# Substitutions in a minibinder against a DUF551 domain-containing protein

Our target is a DUF551 domain-containing protein from Enterobacterales.

Target sequence: MKWISVGDSLPETRSQFQMVIVASNKGIGVANYNKVNGFERVVLNGGTQYSRLEISHWMYLPEDPVS

Starting binder, a 94-residue minibinder: GSSDLSALLSSPENREFLARIQIASRLKAIFRGLPPDVYDNITAPIFEFILTASKGMSLKEFLKEVKKIIEKYLKDNPKERKKYLKKVDEFEKQ

Every structure here, and every gain, loss or tie in binding, is a computational estimate rather than a measurement.

1. Introduced into the starting binder, N14L+R32K gives a lower predicted affinity. The binder's new Leu14 rests against target Ile28 as Asn14 did, but Lys32 only grazes target Glu63, whose backbone Arg32 hydrogen-bonds. The binder also shifts, and its Leu5 leaves target Trp3 and His57. Either substitution could be responsible. The starting binder remains the reference, our name for the best design so far.

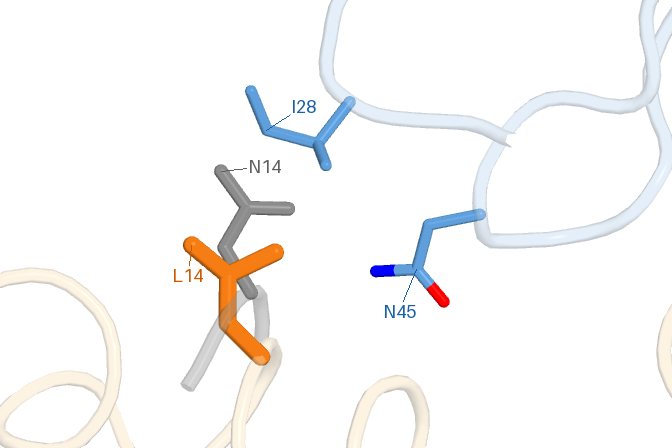
N14L near target Ile28 and Asn45, with the old side chain in gray, the new one in orange and target residues in blue. In every panel, a dashed line is a polar contact in that particular model; the text follows the consensus of the predictions, so the two can differ.

2. A quick look at F17Y+F47Y: it seems, in the prediction, to hurt binding. Each binder ring gains a hydroxyl and loses a neighbor: position 17 gives up target Gly29, and position 47 gives up target Val30. A polar group may be awkward on this largely nonpolar strand surface, though we cannot separate the two substitutions.

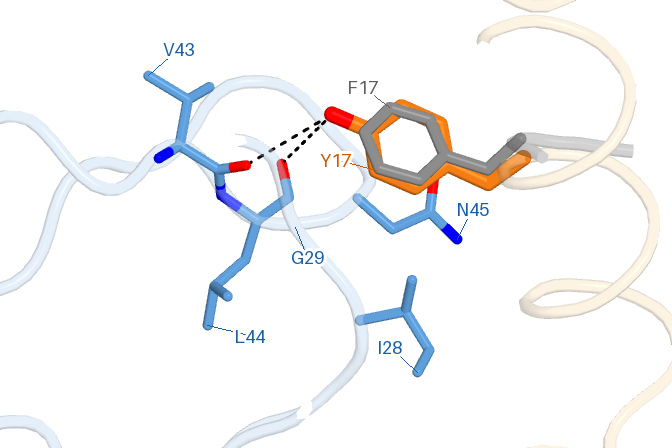
F17Y with target Ile28, Gly29, Val43, Leu44 and Asn45.

3. Introduced into the reference, L5M+S6D+P36D produces a predicted gain in binding. Binder Met5 keeps the leucine's contacts with target Trp3 and His57 and adds a backbone hydrogen bond to Trp3, which Asp6 only brushes. In the binder's third helix, Asp36 forms a salt bridge with target Arg14 and meets Ser15, where proline had no lasting contact. Both regions could contribute, and all three substitutions go forward in the new reference.

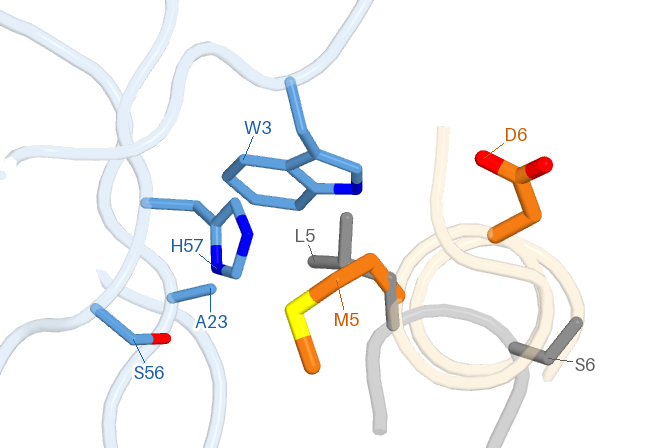
L5M and S6D with target Trp3, Ala23, Ser56 and His57.

4. The binder with E13D+N14D is predicted to fall far short of the reference. In the reference, both binder positions hydrogen-bond to target Asn45, Glu13 through its backbone. The mutant loses both bonds, although Asp14 still touches target Ile28. Placing a carboxylate against that hydrophobic side chain may add to the cost.

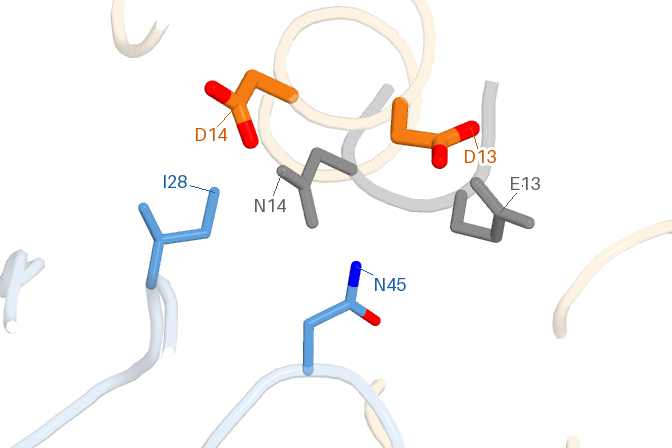
E13D and N14D beside target Ile28 and Asn45.

5. Let's talk about D36Q. It is predicted to hurt binding. Binder Gln36 still lies against target Ser15, but a neutral amide cannot keep the aspartate's salt bridge with Arg14. Since this is a lone substitution, it suggests that a negative charge is useful beside this target loop. We keep Asp36.

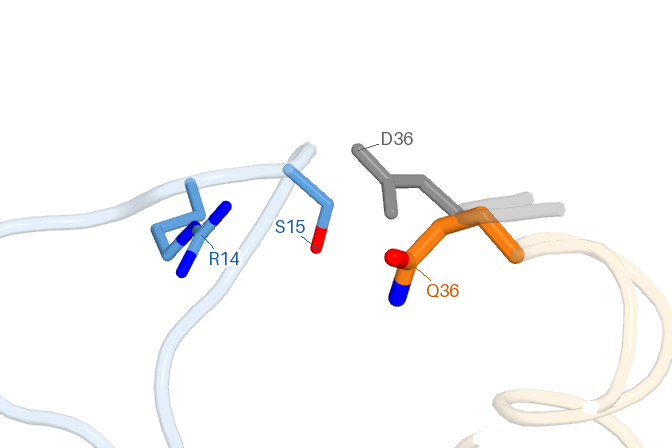
D36Q with target Arg14 and Ser15.

6. Introduced into the binder, M5P gives an improved predicted affinity. Proline preserves the methionine's contacts with target Trp3 and His57, including the backbone hydrogen bond, while binder Leu8 now reaches target Ala23 and Gly27. Proline is often comfortable at the beginning of a helix, and its rigidity may help seat this one. This mutant becomes the reference.

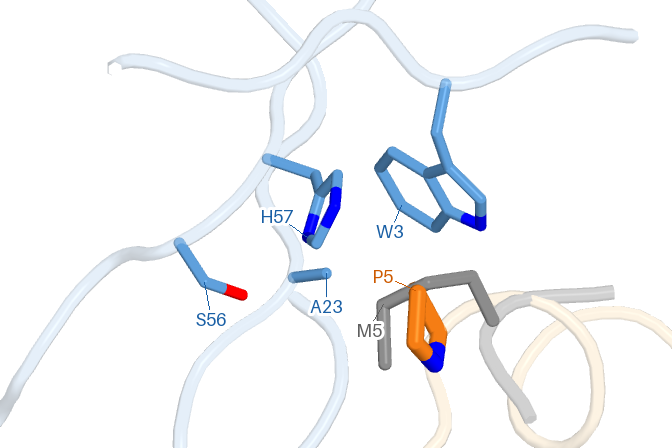
M5P with target Trp3, Ala23, Ser56 and His57.

7. A quick look at D4S+V66A: the prediction suggests that it helps binding. Neither binder position has a lasting contact with the target, before or after. Binder Phe17 does pick up target Leu44, but the contacts do not tell us how either substitution would cause that. Both are carried into the new reference.

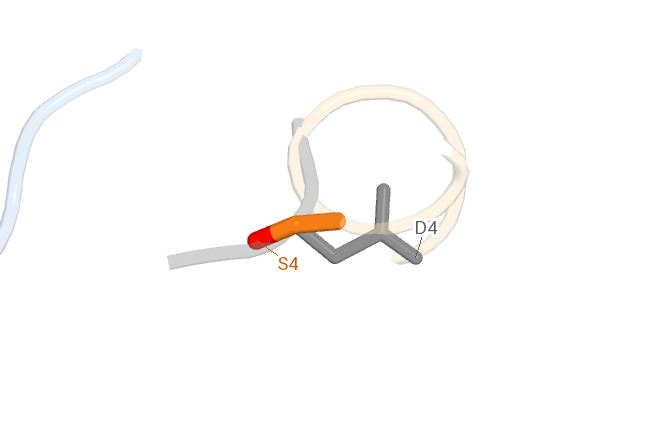
D4S, with no target residue close enough to be drawn.

8. Introduced into the reference, Y84I produces a large predicted loss in binding. Position 84 lies in the binder's fifth helix, and neither residue engages the target, yet binder Phe47 loses target Val30. Perhaps the tyrosine supports the helical bundle in a way that a smaller, branched isoleucine cannot. The interface alone does not explain so large an effect.

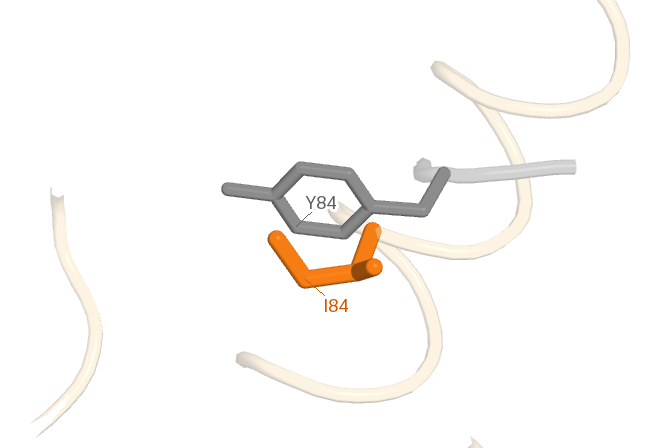
Y84I, with no target residue near enough to appear.

9. The binder with P5L+K28R is predicted to underperform the reference by a wide margin. In the reference, binder Pro5 sits against target Trp3 and His57, while Lys28 lies along target Leu61 and forms a salt bridge with Asp64. Arginine keeps the charge, but this mutant cannot be placed reliably on the target, so we have no new contacts to interpret.

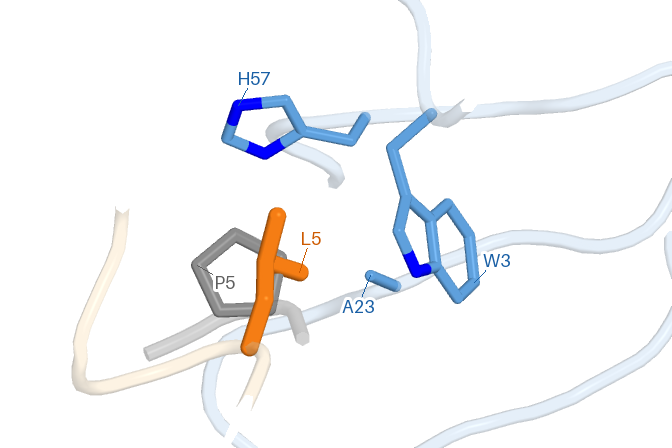
P5L with target Trp3, Ala23 and His57.

10. Let's talk about Y39R. It leaves predicted binding about the same. Binder Tyr39 only skims target Asp64, so there is little to lose. The arginine ends up near target Arg14, a pairing of like charges that seems tolerable here, perhaps because both long side chains can turn toward solvent. The reference keeps its tyrosine.

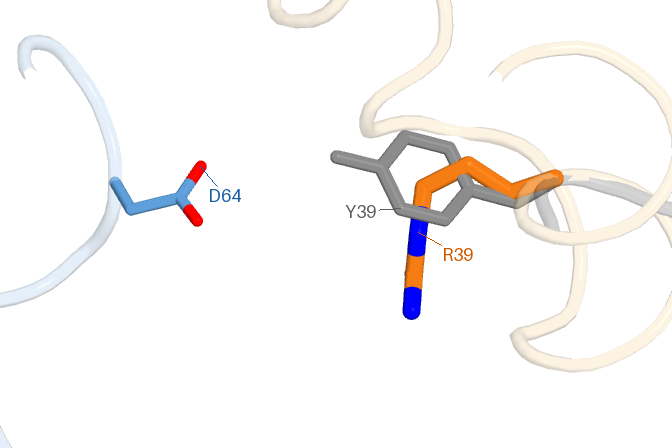
Y39R with target Asp64.

11. Introduced into the binder, D6Q+F47H gives a severely compromised predicted affinity. Binder position 6 hardly meets target Trp3 in either form. His47 keeps target Met19 and Val30 but loses Leu61, and binder Lys28 loses Leu61 too. A smaller, more polar ring on this hydrophobic patch is the likelier culprit, although it is not tested alone.

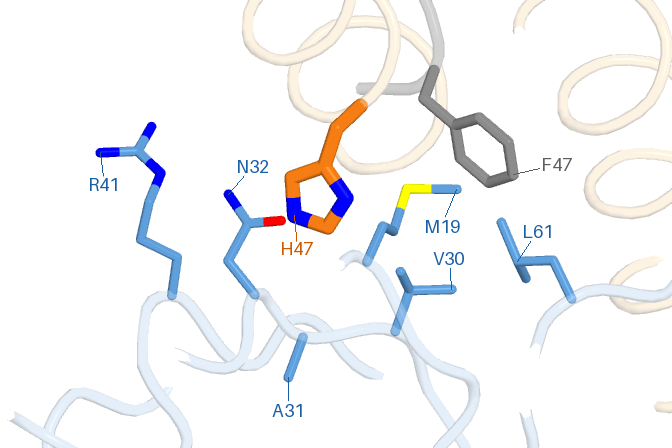
F47H with target Met19, Val30, Arg41 and Leu61.

12. A quick look at P5L+L9W+R32I: it seems, by the computation, to hurt binding badly. Binder Leu5 retains the proline's contacts, but bulky Trp9 trades target Trp3 and Met59 for Met1, Ile21 and Ile28. Binder Ile32 gives up the arginine's contact with target Pro65. The whole binder shifts, and its Leu8 leaves target Ala23 and Gly27. The new contacts apparently do not make up for the old fit.

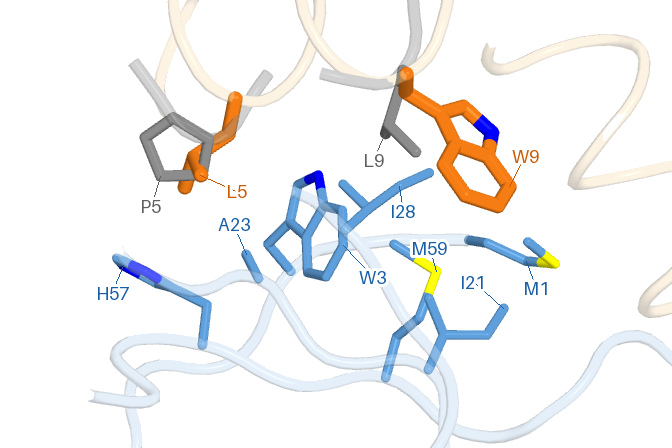
L9W and P5L with target Met1, Trp3, Ile21, Ile28, His57 and Met59.

13. Introduced into the reference, E13A+I21A+D36S produces a steep predicted loss in binding. Binder Ala13 keeps the backbone hydrogen bond to target Asn45, so that bond does not require glutamate. Binder Ile21 fills the space among target Ile21, Val30 and Pro62, whereas alanine scarcely reaches the surface. Binder Ser36 also loses target Ser15. A cavity in the middle of the interface plausibly accounts for much of the damage.

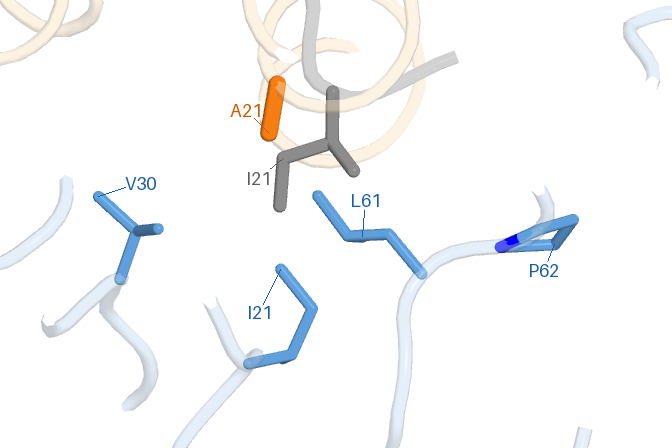
I21A with target Ile21, Val30, Leu61 and Pro62.

14. The binder with L8F+E13F+F17I is predicted to trail the reference by a long way. The substitutions replace binder Leu8, which fits against target Ala23, Gly27 and Ile28; Glu13, beside target Asn45; and Phe17, which spans target Ile28 through Val30, Leu44 and Asn45. No dependable binding arrangement emerges, so we cannot apportion blame. Evidently, hydrophobic character alone is not enough.

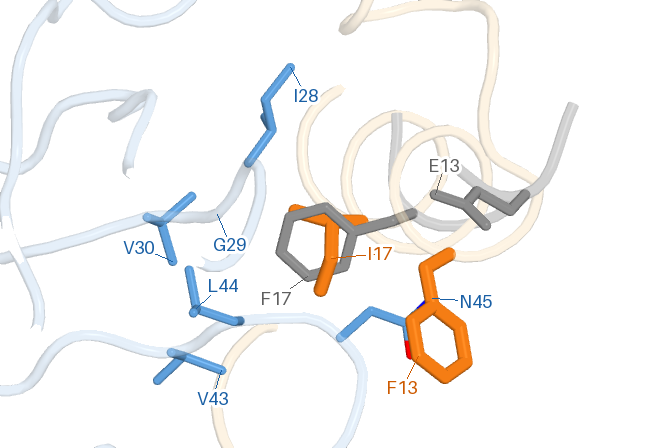
F17I and E13F with target Ile28, Gly29, Val30, Leu44 and Asn45.

15. Let's talk about L18W+D40F. It is predicted to hurt binding considerably. Binder Trp18 reaches target Met1, Ile21 and Pro62 but gives up the leucine's contact with Ile28. Binder Phe40 touches target Phe17 and Asn32, yet cannot make the aspartate's hydrogen bond to Ser15. Binder Leu8 and Phe17 lose contacts too, suggesting that the added bulk disturbs the surrounding fit.

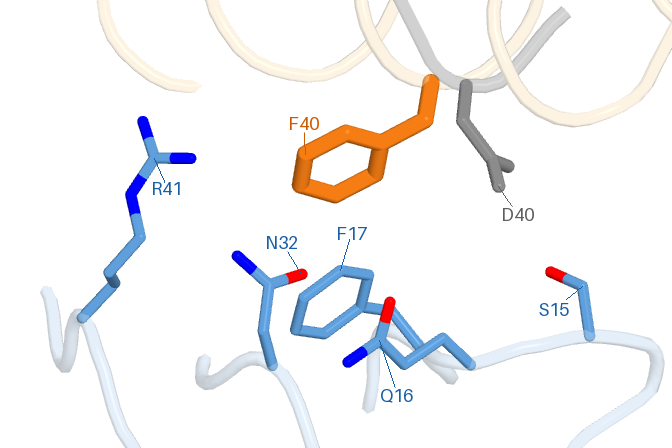
D40F with target Ser15, Gln16, Phe17, Asn32 and Arg41.

16. Introduced into the binder, D36S+D40E+F47K gives a far lower predicted affinity. Binder Ser36 and Glu40 let go of the target loop carrying Ser15 and Phe17. Binder Lys47 abandons the phenylalanine's patch of target Met19, Val30 and Leu61 and lies near the like charge of Arg41. The binder shifts, probably because its third helix loses polar and hydrophobic anchors together.

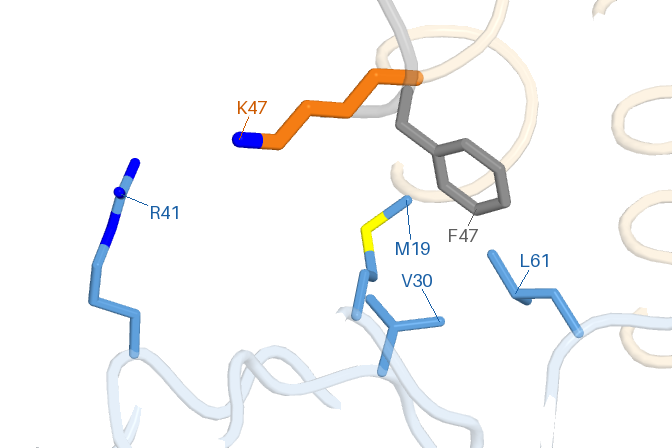
F47K with target Met19, Val30, Arg41 and Leu61.

17. A quick look at L9F+D40E: it appears, in the model, to hurt binding greatly. Binder Phe9 keeps target Trp3 and Met59 and adds Met1, but neighboring Leu8 loses target Gly27. Binder Glu40 still touches target Phe17, without the hydrogen bond to Ser15. The charge is unchanged, so that bond may depend on aspartate's shorter reach. Either substitution could explain the result.

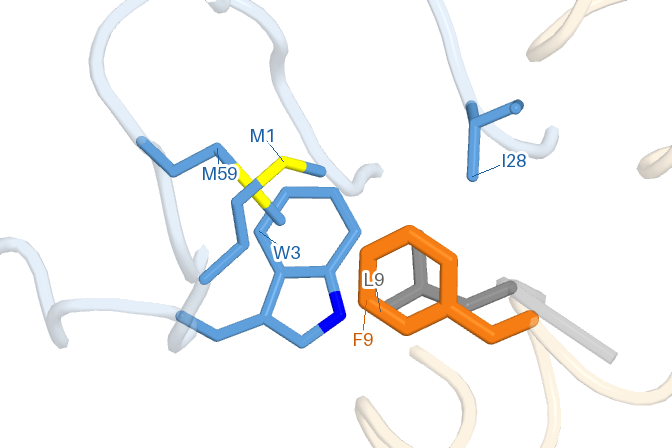
L9F with target Met1, Trp3, Ile28 and Met59.

18. Introduced into the reference, L8W+R26M+E48Q produces a large predicted loss in binding. Binder Trp8 keeps target Ile28 but trades Ala23 and Gly27 for Trp3, while binder Leu9 loses Trp3 and Met59, as though crowded out. Binder Met26 still touches target Glu63, without arginine's complementary charge. Binder Gln48 loses the glutamate's salt bridge with target Arg41. Shape and charge may both play a part.

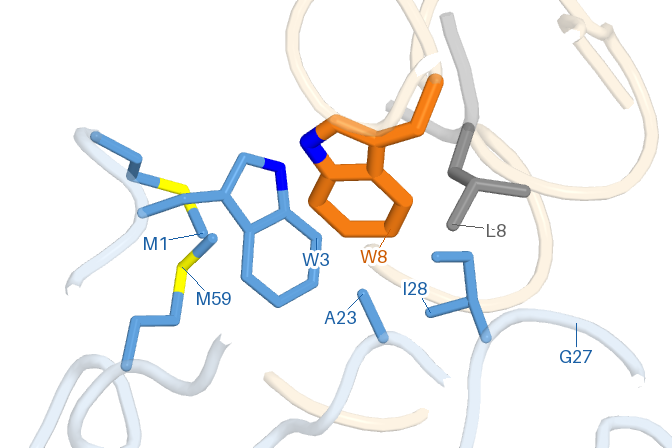
L8W with target Trp3, Ala23, Gly27, Ile28 and Met59.

The best design overall is therefore mutant 7, which differs from the start by D4S+L5P+S6D+P36D+V66A. It is predicted to bind far better than the starting binder, and its interface is modelled with confidence.

Final sequence: GSSSPDALLSSPENREFLARIQIASRLKAIFRGLPDDVYDNITAPIFEFILTASKGMSLKEFLKEAKKIIEKYLKDNPKERKKYLKKVDEFEKQ

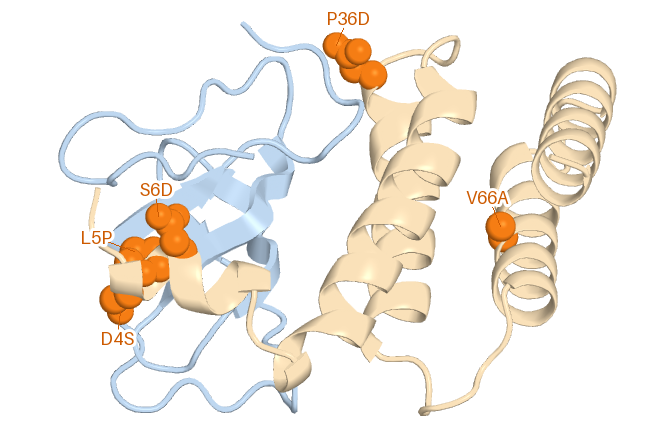
The whole final complex, with the target in pale blue, the binder in pale orange and the side chains that differ from the start as orange spheres.

So what does this target want? The predictions favor a closely fitted hydrophobic center. Binder Phe17 and Ile21 cover the target strands around Ile21, Ile28 and Val30, supported by binder Leu18 and Leu51, while binder Phe47 lies across target Met19, Val30 and Leu61. In the binder's first helix, they favor proline at position 5, against target Trp3 and His57, and leucines at positions 8 and 9.

Around that center, the favored design uses specific polar partners. Binder Asn14 and the backbone of residue 13 hydrogen-bond to target Asn45, and binder Asp40 to target Ser15. Binder Lys28 pairs with target Asp64, and binder Glu48 with target Arg41. Aspartate is preferred to glutamine at binder position 36, although its salt bridge with target Arg14 does not persist in the final model.

The predictions argue against large aromatics at binder positions 8, 9 and 18, polar or charged replacements for Phe47, a smaller residue at 21, and a longer or nonpolar one at 40. Those substitutions all come in combinations, so each warning is provisional. Finally, they favor keeping binder Tyr84, a reminder that a residue can matter without touching the target.